# Reading an antibody interface with a monooxygenase, mutation by mutation

The target is an antibiotic biosynthesis monooxygenase from Actinomycetes, possibly a single domain of it: MYVCVNRIRVIGSTEEYERVYREGSDFMATLPGHVRHKLLRSQREPAVYFSVAEWTDAESYRRMCEVPKVREIFDQVSDIIELENHECLIAYQGE

The starting binder is an antibody Fv: VH: EVQLVESGGGLIQPGGSLRLSCSASEFTFSRYSMTWVRQAPGKGLEWVSIIYARGSTYYADSVKGRFSISRDDSRNTLYLQMNSLRAEDTAVYYCARDDFNIFSRYNSRYIAIWGQGTMVTVSS VL: QSALTQPPSASGSPGQSVTISCTGTRSDDVNPDLISWYQQHPGKAPKLIISENNKRQSGVPARFSGSKSGNRASLTVSGLQTEDEADYYCSSYDLRRRKYVFGTGTKVTVL

The two are predicted to dock like this:
């Protein structure tokens, strides 16, 4: 399981960011190796989000990152987000 | 094949105005940010302006207040309106398509597709 | 990130390696972490050859490679060929300022 965690600061319309995220997530869900996505609103920092995306392996994640349509979708908000990407493996998973 | 074709360059006197056009084909124009980059004869590349897919615009300090970037998504065309032209605006002007990678450590942007350029000469 | 500095020239014989540096000024308000490289032959438009420090673009020969360490990025052309004679520019994009910055440019000559 390969997990991507992003911290996203939105410096523009949060409604527009959430709309574009849904469009992008729906498309990524059609790609091989997708497991699930979550977009989380921070309750402590205004206009900050965390996204958590699970992929079966690093290769399927890497292939998704190279799909041009993913880039096209997210360019719709590229001027209003600041993003920090973290690629992770699960170190522990509780019940 | 993705193509960008600039037009509207020419010779103009200082203080004059000129409008550049860039016709885009073979991609979904409305989904991409677009930029202008210029190159004075014998000099390096200088970024001029960007227009994002959502329509927001930004300019280099050297042209701010004189140049205006715009787009017409229904005609797949990018524009650069250049007013109050100066001799130092003499350059080849390149229309360019930006690419955005949200999956880099910090989201990255670079200029993947360039037109062939149009020459603007500002001279008395 | 008002300046990305490159050597004005570099040269090598066919088959040799040439490395071009791209150094940002020390600037915390500039993010030099992601550098792109452009090749420009005389009279032609620039062409993107490397993005994101080391990602070679489609159709670019494997002899072109990029790297970055700290505030210094490098483009290396191994096995230099005559068609590699061109001007090379590094560039970065500053998201907070919404602008690109280009390096000063390097003319590569094949001897």
């Amino acid at each position: 399981m390969y997990v991507c965690v992003n911290r996203i600061r939105v410096i523009g319309s949060t409604e527009e960011y959430e709309r574009v995220y849904r469009e992008g997530s729906d498309f990524m869900a059609t790609l091989p190796g997708h497991v699930r996505h979550k977009l989380l609103r921070s309750q402590r920092e205004p206009a900050v989000y965390f996204s958590v995306a699970e992929w079966t392996d690093a290769e399927s994640y890497r292939r998704m990152c190279e799909v041009p349509k993913v880039r096209e979708i997210f360019d719709q908000v590229s001027d209003i987000i600041e993003l920090e990407n973290h690629e992770c493996l699960i170190a522990y998973q509780g019940e | 094949e993705v193509q960008l074709v600039e037009s509207g360059g020419g010779l103009i006197q200082p203080g004059g105005s000129l409008r550049l056009s860039c016709s885009a084909s073979e991609f979904t124009f409305s989904r991409y940010s677009m930029t202008w980059v210029r190159q004075a004869p014998g000099k390096g590349l200088e970024w001029v302006s960007i227009i994002y897919a959502r329509g927001s615009t930004y300019y280099a300090d050297s042209v701010k207040g004189r140049f205006s970037i715009s787009r017409d998504d229904s005609r797949n065309t990018l524009y650069l309106q250049m007013n109050s032209l100066r001799a130092e605006d003499t350059a080849v002007y390149y229309c360019a398509r930006d690419d955005f990678n949200i999956f880099s450590r910090y989201n990255s942007r670079y200029i993947a597709i360039w037109g062939q350029g149009t020459m603007v000469t500002v001279s008395s | 990130q008002s300046a990305l500095t490159q050597p004005p020239s570099a040269s090598g014989s066919p088959g040799q390696s040439v490395t071009i540096s791209c150094t940002g000024t020390r600037s915390d308000d500039v993010n030099p972490d992601l550098i792109s490289w452009y090749q420009q032959h005389p009279g032609k438009a620039p062409k993107l050859i490397i993005s994101e420090n080391n990602k070679r673009q489609s159709g670019v020969p494997a002899r072109f490679s990029g790297s970055k360490s700290g505030n210094r990025a490098s483009l290396t052309v191994s096995g230099l060929q005559t068609e590699d004679e061109a001007d090379y520019y590094c560039s970065s994009y500053d998201l907070r300022r919404r602008k690109y910055v280009f390096g000063t440019g390097t003319k590569v000559t094949v001897l």

The site spans a helical face that includes Arg71, Glu72, Phe74 and Asp75, a loop carrying Ser78 and Asp79, and a strand running through Leu83, Glu84 and Asn85. The heavy variable domain (VH) makes most of the contacts, with a few from the light domain (VL). Binder residues always carry VH or VL, and unprefixed residues belong to the target. Numbering is sequential along each chain and follows no antibody scheme.

All structures and outcomes here are model predictions, untested by experiment. Each round mutates the best design so far, called the reference.

## Round 1: VH arginine 31 to lysine

VH Arg31, in CDR-H1, rests against Glu72. Would the lysine variant be expected to lose grip on the target?

No, its predicted grip tightens, and it becomes the reference. Lysine keeps the Glu72 contact and adds a salt bridge to Glu23, while VH Phe103 gains a backbone hydrogen bond to Asn85. Both side chains are positive, so the benefit may lie in where the charge sits.

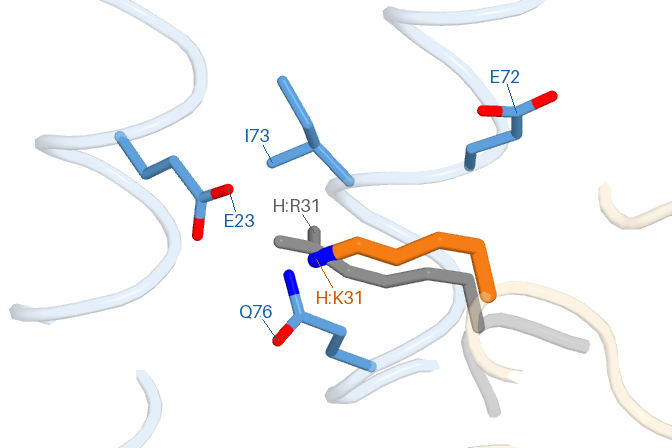
VH arginine 31 (gray) to lysine (orange), with target residues Glu23, Glu72, Ile73 and Gln76 in blue. Here and below, any dashes link polar atoms that lie close in one sampled model; some don't hold up in repeat predictions, and the text doesn't count them.

## Round 2: VH serine 33 to phenylalanine

VH Ser33, in CDR-H1, hydrogen-bonds to Asp75 through both backbone and side chain. What is the binding consequence of phenylalanine here?

Greatly reduced binding is predicted, and the reference stands. The variant cannot be placed on the target with confidence, so its contacts are unknown. A large ring with no hydroxyl plausibly fits poorly so close to a carboxylate.

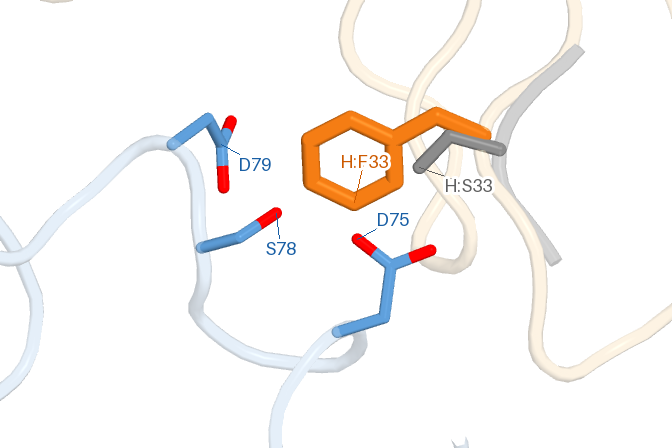
VH serine 33 to phenylalanine, laid onto the reference pose beside Asp75, Ser78 and Asp79.

## Round 3: VH tyrosine 32 to histidine

VH Tyr32, in CDR-H1, lies against Glu72 and hydrogen-bonds to it. Is binding impaired by histidine?

No, predicted binding is roughly preserved, and the reference keeps tyrosine. Histidine touches Glu72 without the hydrogen bond. VH Asn101 gains contact with Arg71, and VH Phe103 loses its bond to Asn85. The tyrosine's hydrogen bond appears dispensable.

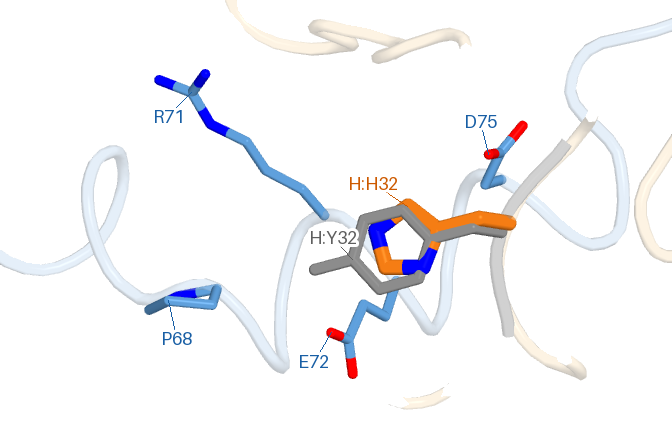
VH tyrosine 32 to histidine, with Pro68, Arg71, Glu72 and Asp75.

## Round 4: VH arginine 105 to lysine

VH Arg105, in CDR-H3, forms a salt bridge with Glu84 and a backbone-to-backbone hydrogen bond with Asn85. Would lysine loosen the grip?

No, the modelled grip tightens, and the mutation is carried forward. The backbone bond survives but the salt bridge disappears, so the contacts do not explain the gain.

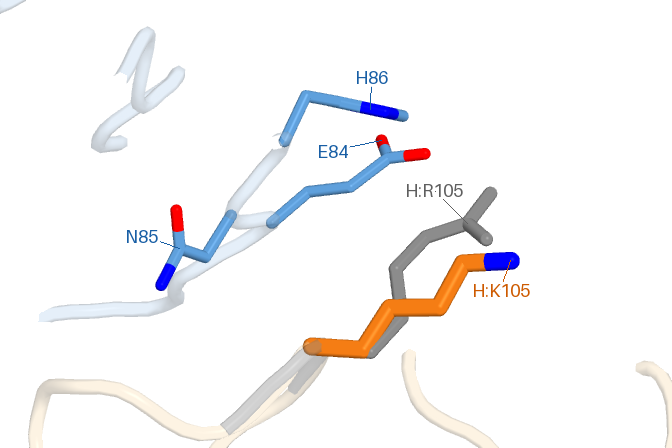
VH arginine 105 to lysine, with Glu84, Asn85 and His86.

## Round 5: VH lysine 105 to tyrosine

VH Lys105 now holds Asn85 backbone to backbone. What does tyrosine mean for binding?

Computed binding is reduced, so lysine stays. Tyrosine keeps the backbone bond, but nearby VH Phe103 loses its own bond to Asn85. A slender, flexible side chain may suit this loop better than either a ring or arginine's broad tip.

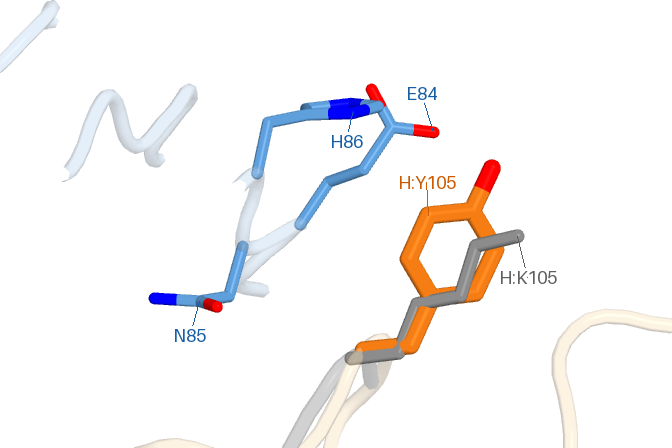
VH lysine 105 to tyrosine, with Glu84, Asn85 and His86.

## Round 6: VH serine 33 to isoleucine

VH Ser33 still makes its backbone and side-chain bonds to Asp75. Is binding impaired by isoleucine?

Yes, it is predicted to be impaired, and serine remains. Isoleucine presses against Asp75 with neither hydrogen bond, and VH Phe103 loses its bond to Asn85. Covering a carboxylate with hydrocarbon while removing its bonding partners is probably costly.

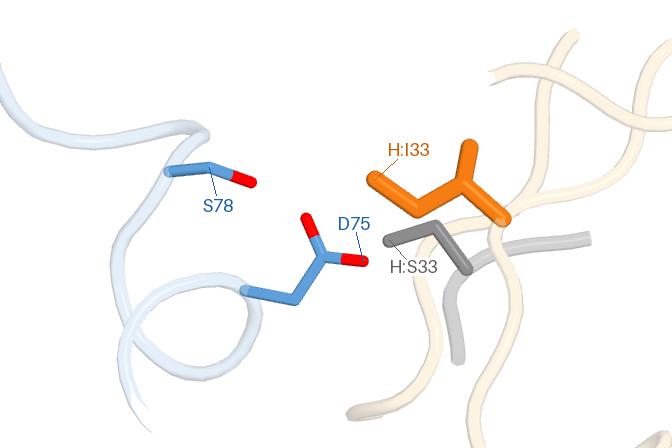
VH serine 33 to isoleucine, with Asp75 and Ser78.

## Round 7: VH alanine 53 to valine

VH Ala53, in CDR-H2, only grazes Asp75. If the valine variant were made, would it lose grip?

No, its expected grip stays about the same, and the reference is unchanged. Valine makes fuller contact with Asp75, but extra nonpolar surface against a charged residue seems to offer little.

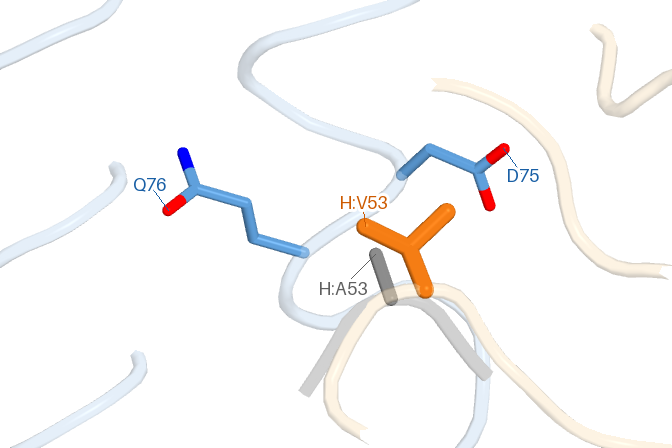
VH alanine 53 to valine, with Asp75 and Gln76.

## Round 8: VH serine 33 to tyrosine

VH Ser33 bonds to Asp75 through its backbone and hydroxyl. How does binding respond to tyrosine, which also carries a hydroxyl?

Predicted binding falls sharply, and serine is retained. Tyrosine hydrogen-bonds to Ser78 instead of Asp75. VH Ser56 also loses its bond to Asp79, and VH Ile102 its contact with Leu83. The ring probably carries the hydroxyl too far out and disturbs the surrounding fit.

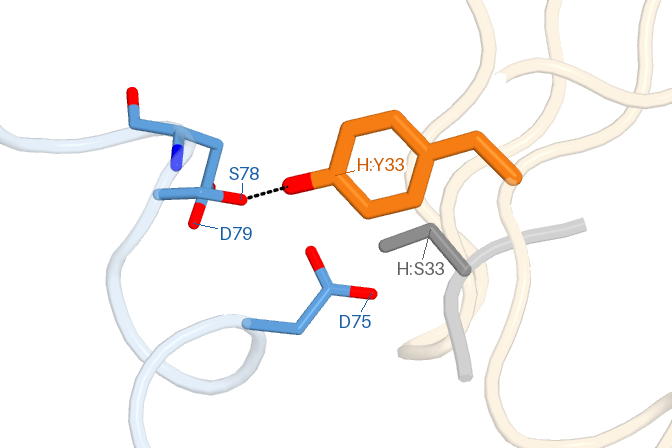
VH serine 33 to tyrosine, with Asp75, Ser78 and Asp79.

## Round 9: VH serine 104 to alanine

VH Ser104, in CDR-H3, makes only glancing contact with Asn85. Is binding impaired by alanine?

Not at all; modelled binding is enhanced, and this variant becomes the reference. The alanine backbone hydrogen-bonds to Asn85. VH Ile102 gains a backbone bond to the same residue, while VH Phe103 loses one. Removing the hydroxyl may let the loop settle more favorably along the strand.

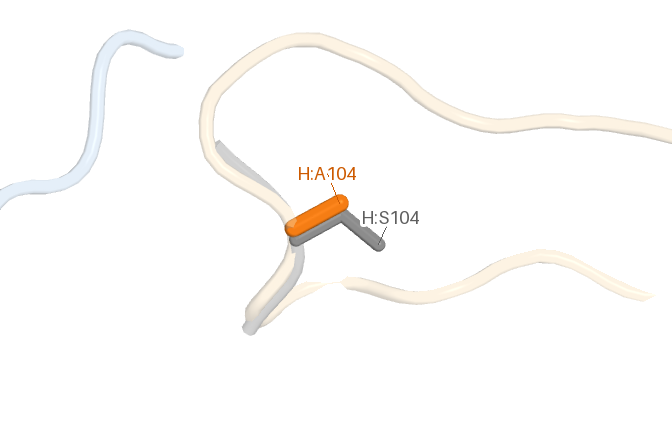
VH serine 104 to alanine, with no target residue close enough to be drawn.

## Round 10: VH asparagine 107 to glycine

VH Asn107, in CDR-H3, hydrogen-bonds to the backbone of Ile81 and Leu83 and lies against Glu82 and Leu83. Would the glycine variant lose grip?

No, its computed grip tightens, and glycine joins the reference. It scarcely reaches Leu83, but contacts shift elsewhere. VH Lys31 regains a salt bridge with Glu23 that had lapsed, VH Tyr52 meets Ser78, and VH Arg54 meets Asp79. Meanwhile Arg71 loses its bond with the VH Lys31 backbone and its contact with VH Tyr32, and VH Ile102 loses its bond to Asn85. Glycine's small size and flexibility may allow a better overall seating, though this mixed exchange does not establish the cause.

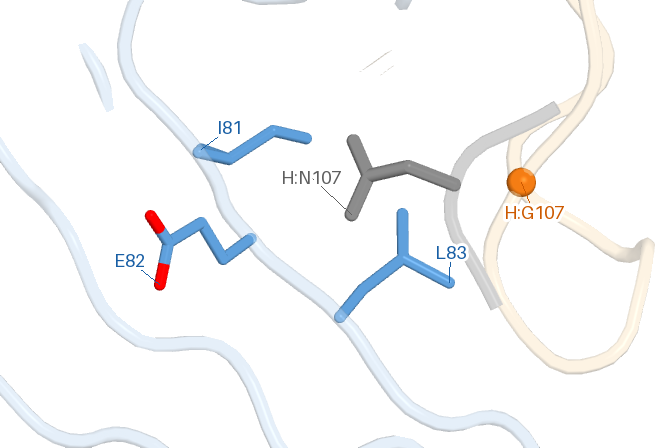
VH asparagine 107 to glycine, with Ile81, Glu82 and Leu83.

## Round 11: VH alanine 53 to valine

In the current reference, VH Ala53 brushes both Asp75 and Gln76. What is the binding consequence of valine in this setting?

Predicted binding is essentially unaltered, and alanine stays. Valine sits more closely against both residues. As in round 7, there appears to be room for it, but little reward from these polar neighbors.

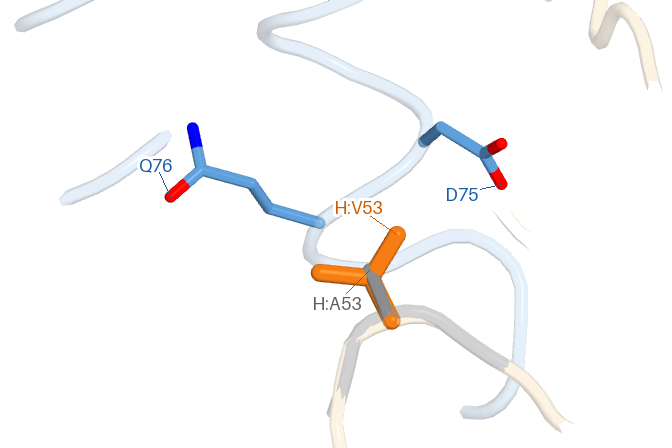
VH alanine 53 to valine, beside Asp75 and Gln76.

## Round 12: VH lysine 105 to tyrosine

VH Lys105 still pairs with the Asn85 backbone, in a loop that now contains VH Ala104 and VH Gly107. Is binding impaired by tyrosine?

Yes, modelled binding is severely impaired, and lysine is kept. The backbone pairing persists, but VH Lys31 loses its salt bridge to Glu23 and VH Ile102 loses a backbone bond to Asn6. As in round 5, the losses occur at other positions, suggesting that the ring alters how the loop sits.

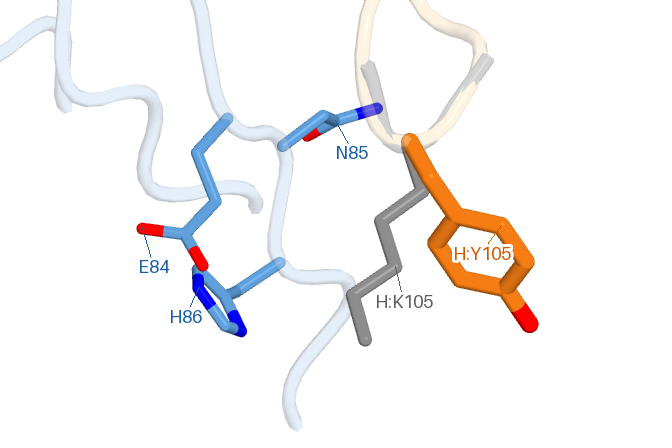
VH lysine 105 to tyrosine, beside Glu84, Asn85 and His86.

## Round 13: VH serine 33 to isoleucine

VH Ser33 retains its hydrogen bonds to Asp75 in this reference too. Would isoleucine loosen the grip here?

Yes, the predicted grip loosens greatly, and the reference stands. Simple contact again replaces the Asp75 bonds. VH Lys31 loses its salt bridge, and VH Tyr32 lets go of Glu72. VH Ile102 and VH Ala104 gain backbone bonds to Asn85, and VL Leu95 meets Glu82, but these apparently cannot offset the disruption of CDR-H1.

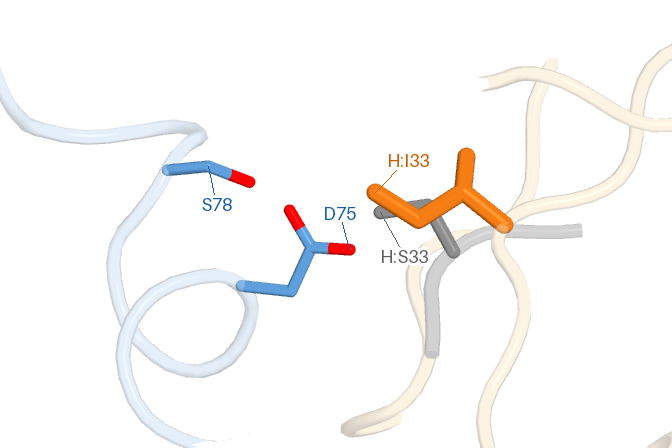
VH serine 33 to isoleucine, beside Asp75 and Ser78.

## Round 14: VH tyrosine 106 to arginine

VH Tyr106, in CDR-H3, rests against Glu84. What does arginine do to binding?

Expected binding is reduced, so tyrosine remains. Despite its charge, arginine forms no salt bridge with Glu84 and only skims that residue and Leu83. VL Arg98 also stops packing against Asp79. The ring's fit seems more useful here than an opposite charge.

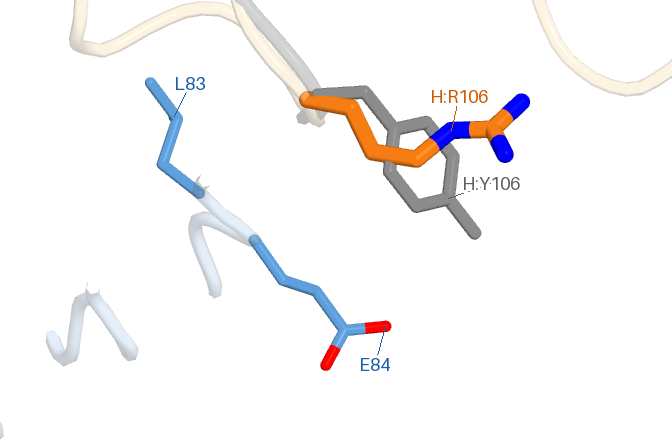
VH tyrosine 106 to arginine, with Leu83 and Glu84.

## Round 15: VH asparagine 101 to glutamine

VH Asn101, in CDR-H3, lies against Arg71. Is binding impaired by glutamine, one methylene longer?

Yes, computed binding is strongly impaired, and asparagine stays. Glutamine trades the Arg71 contact for a hydrogen bond to the Cys65 backbone. The backbone bonds from VH Ile102 to Asn6 and VH Phe103 to Asn85 disappear, as does the VH Lys31 salt bridge. The longer reach may pull the loop out of position.

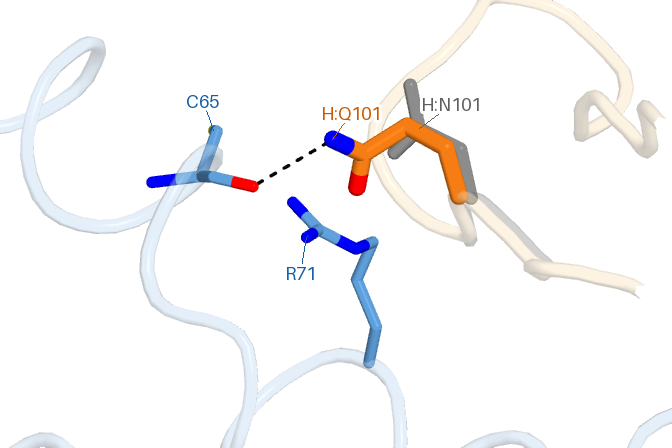
VH asparagine 101 to glutamine, with Cys65 and Arg71.

## Round 16: VH tyrosine 52 to isoleucine

VH Tyr52, in CDR-H2, lies across Ser78 and Asp79. If the isoleucine variant were made, would it lose grip?

Yes, its predicted grip is far looser, and tyrosine is retained. Isoleucine reaches only Asp79, against which VH Arg54 and VH Ser56 no longer pack, and VH Ile102 loses its bond to Asn6. VH Tyr58 now touches and hydrogen-bonds to Asp79, but probably cannot replace the broad ring's cover of this target loop.

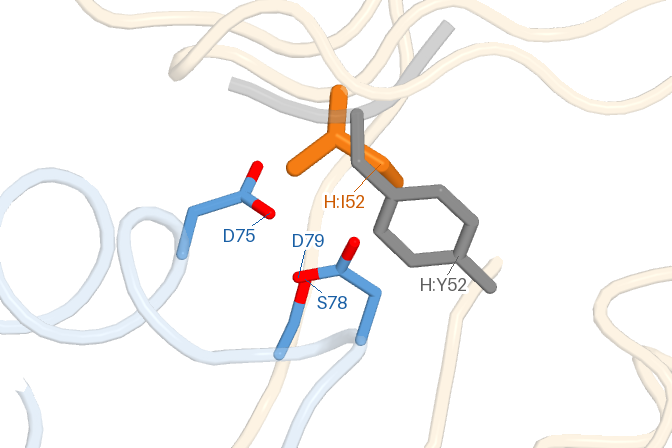
VH tyrosine 52 to isoleucine, with Asp75, Ser78 and Asp79.

## The final design and what the target wants

The best design comes from round 10 and is predicted to bind far better than the start. It combines four VH mutations: arginine 31 to lysine, serine 104 to alanine, arginine 105 to lysine and asparagine 107 to glycine.

Its sequence is: VH: EVQLVESGGGLIQPGGSLRLSCSASEFTFSKYSMTWVRQAPGKGLEWVSIIYARGSTYYADSVKGRFSISRDDSRNTLYLQMNSLRAEDTAVYYCARDDFNIFAKYGSRYIAIWGQGTMVTVSS VL: QSALTQPPSASGSPGQSVTISCTGTRSDDVNPDLISWYQQHPGKAPKLIISENNKRQSGVPARFSGSKSGNRASLTVSGLQTEDEADYYCSSYDLRRRKYVFGTGTKVTVL

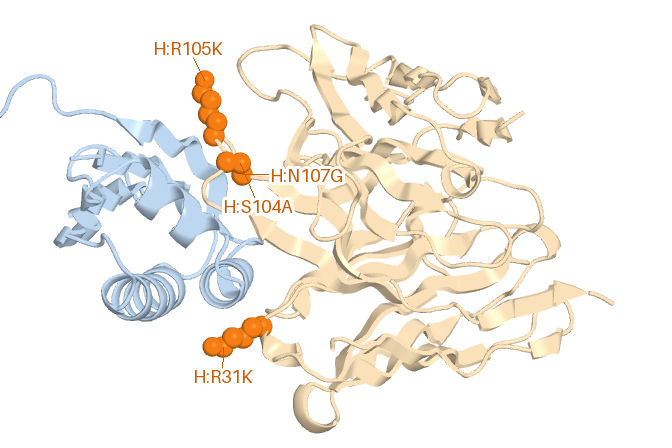
The final complex, with the target pale blue, the binder pale orange and the side chains that differ from the start as orange spheres.

Against the target's acidic helical face and adjoining loop, the predictions favor well-placed polar groups. These include lysine at VH 31 for Glu23 and, especially, a small serine at VH 33 for Asp75. They also favor tyrosine's ring at VH 52 over Ser78 and Asp79. VH 32 tolerates histidine and VH 53 tolerates valine, without gain.

In the modelled complex, VH Phe100, VH Ile102 and VH Phe103 form a hydrophobic cluster around Phe74. Salt bridges join VH Asp99 to Arg71, VH Arg109 to Asp75, VH Arg54 to Glu16 and VL Lys55 to Glu66. None of these positions is mutated, so their importance is inferred from contacts alone.

Elsewhere in CDR-H3, the predictions favor asparagine at VH 101, small residues at VH 104 and VH 107, lysine at VH 105 and tyrosine at VH 106, with the loop's backbone bonded to Asn85. They argue against bulk at VH 33, isoleucine at VH 52, a longer amide at VH 101, tyrosine at VH 105 and arginine at VH 106.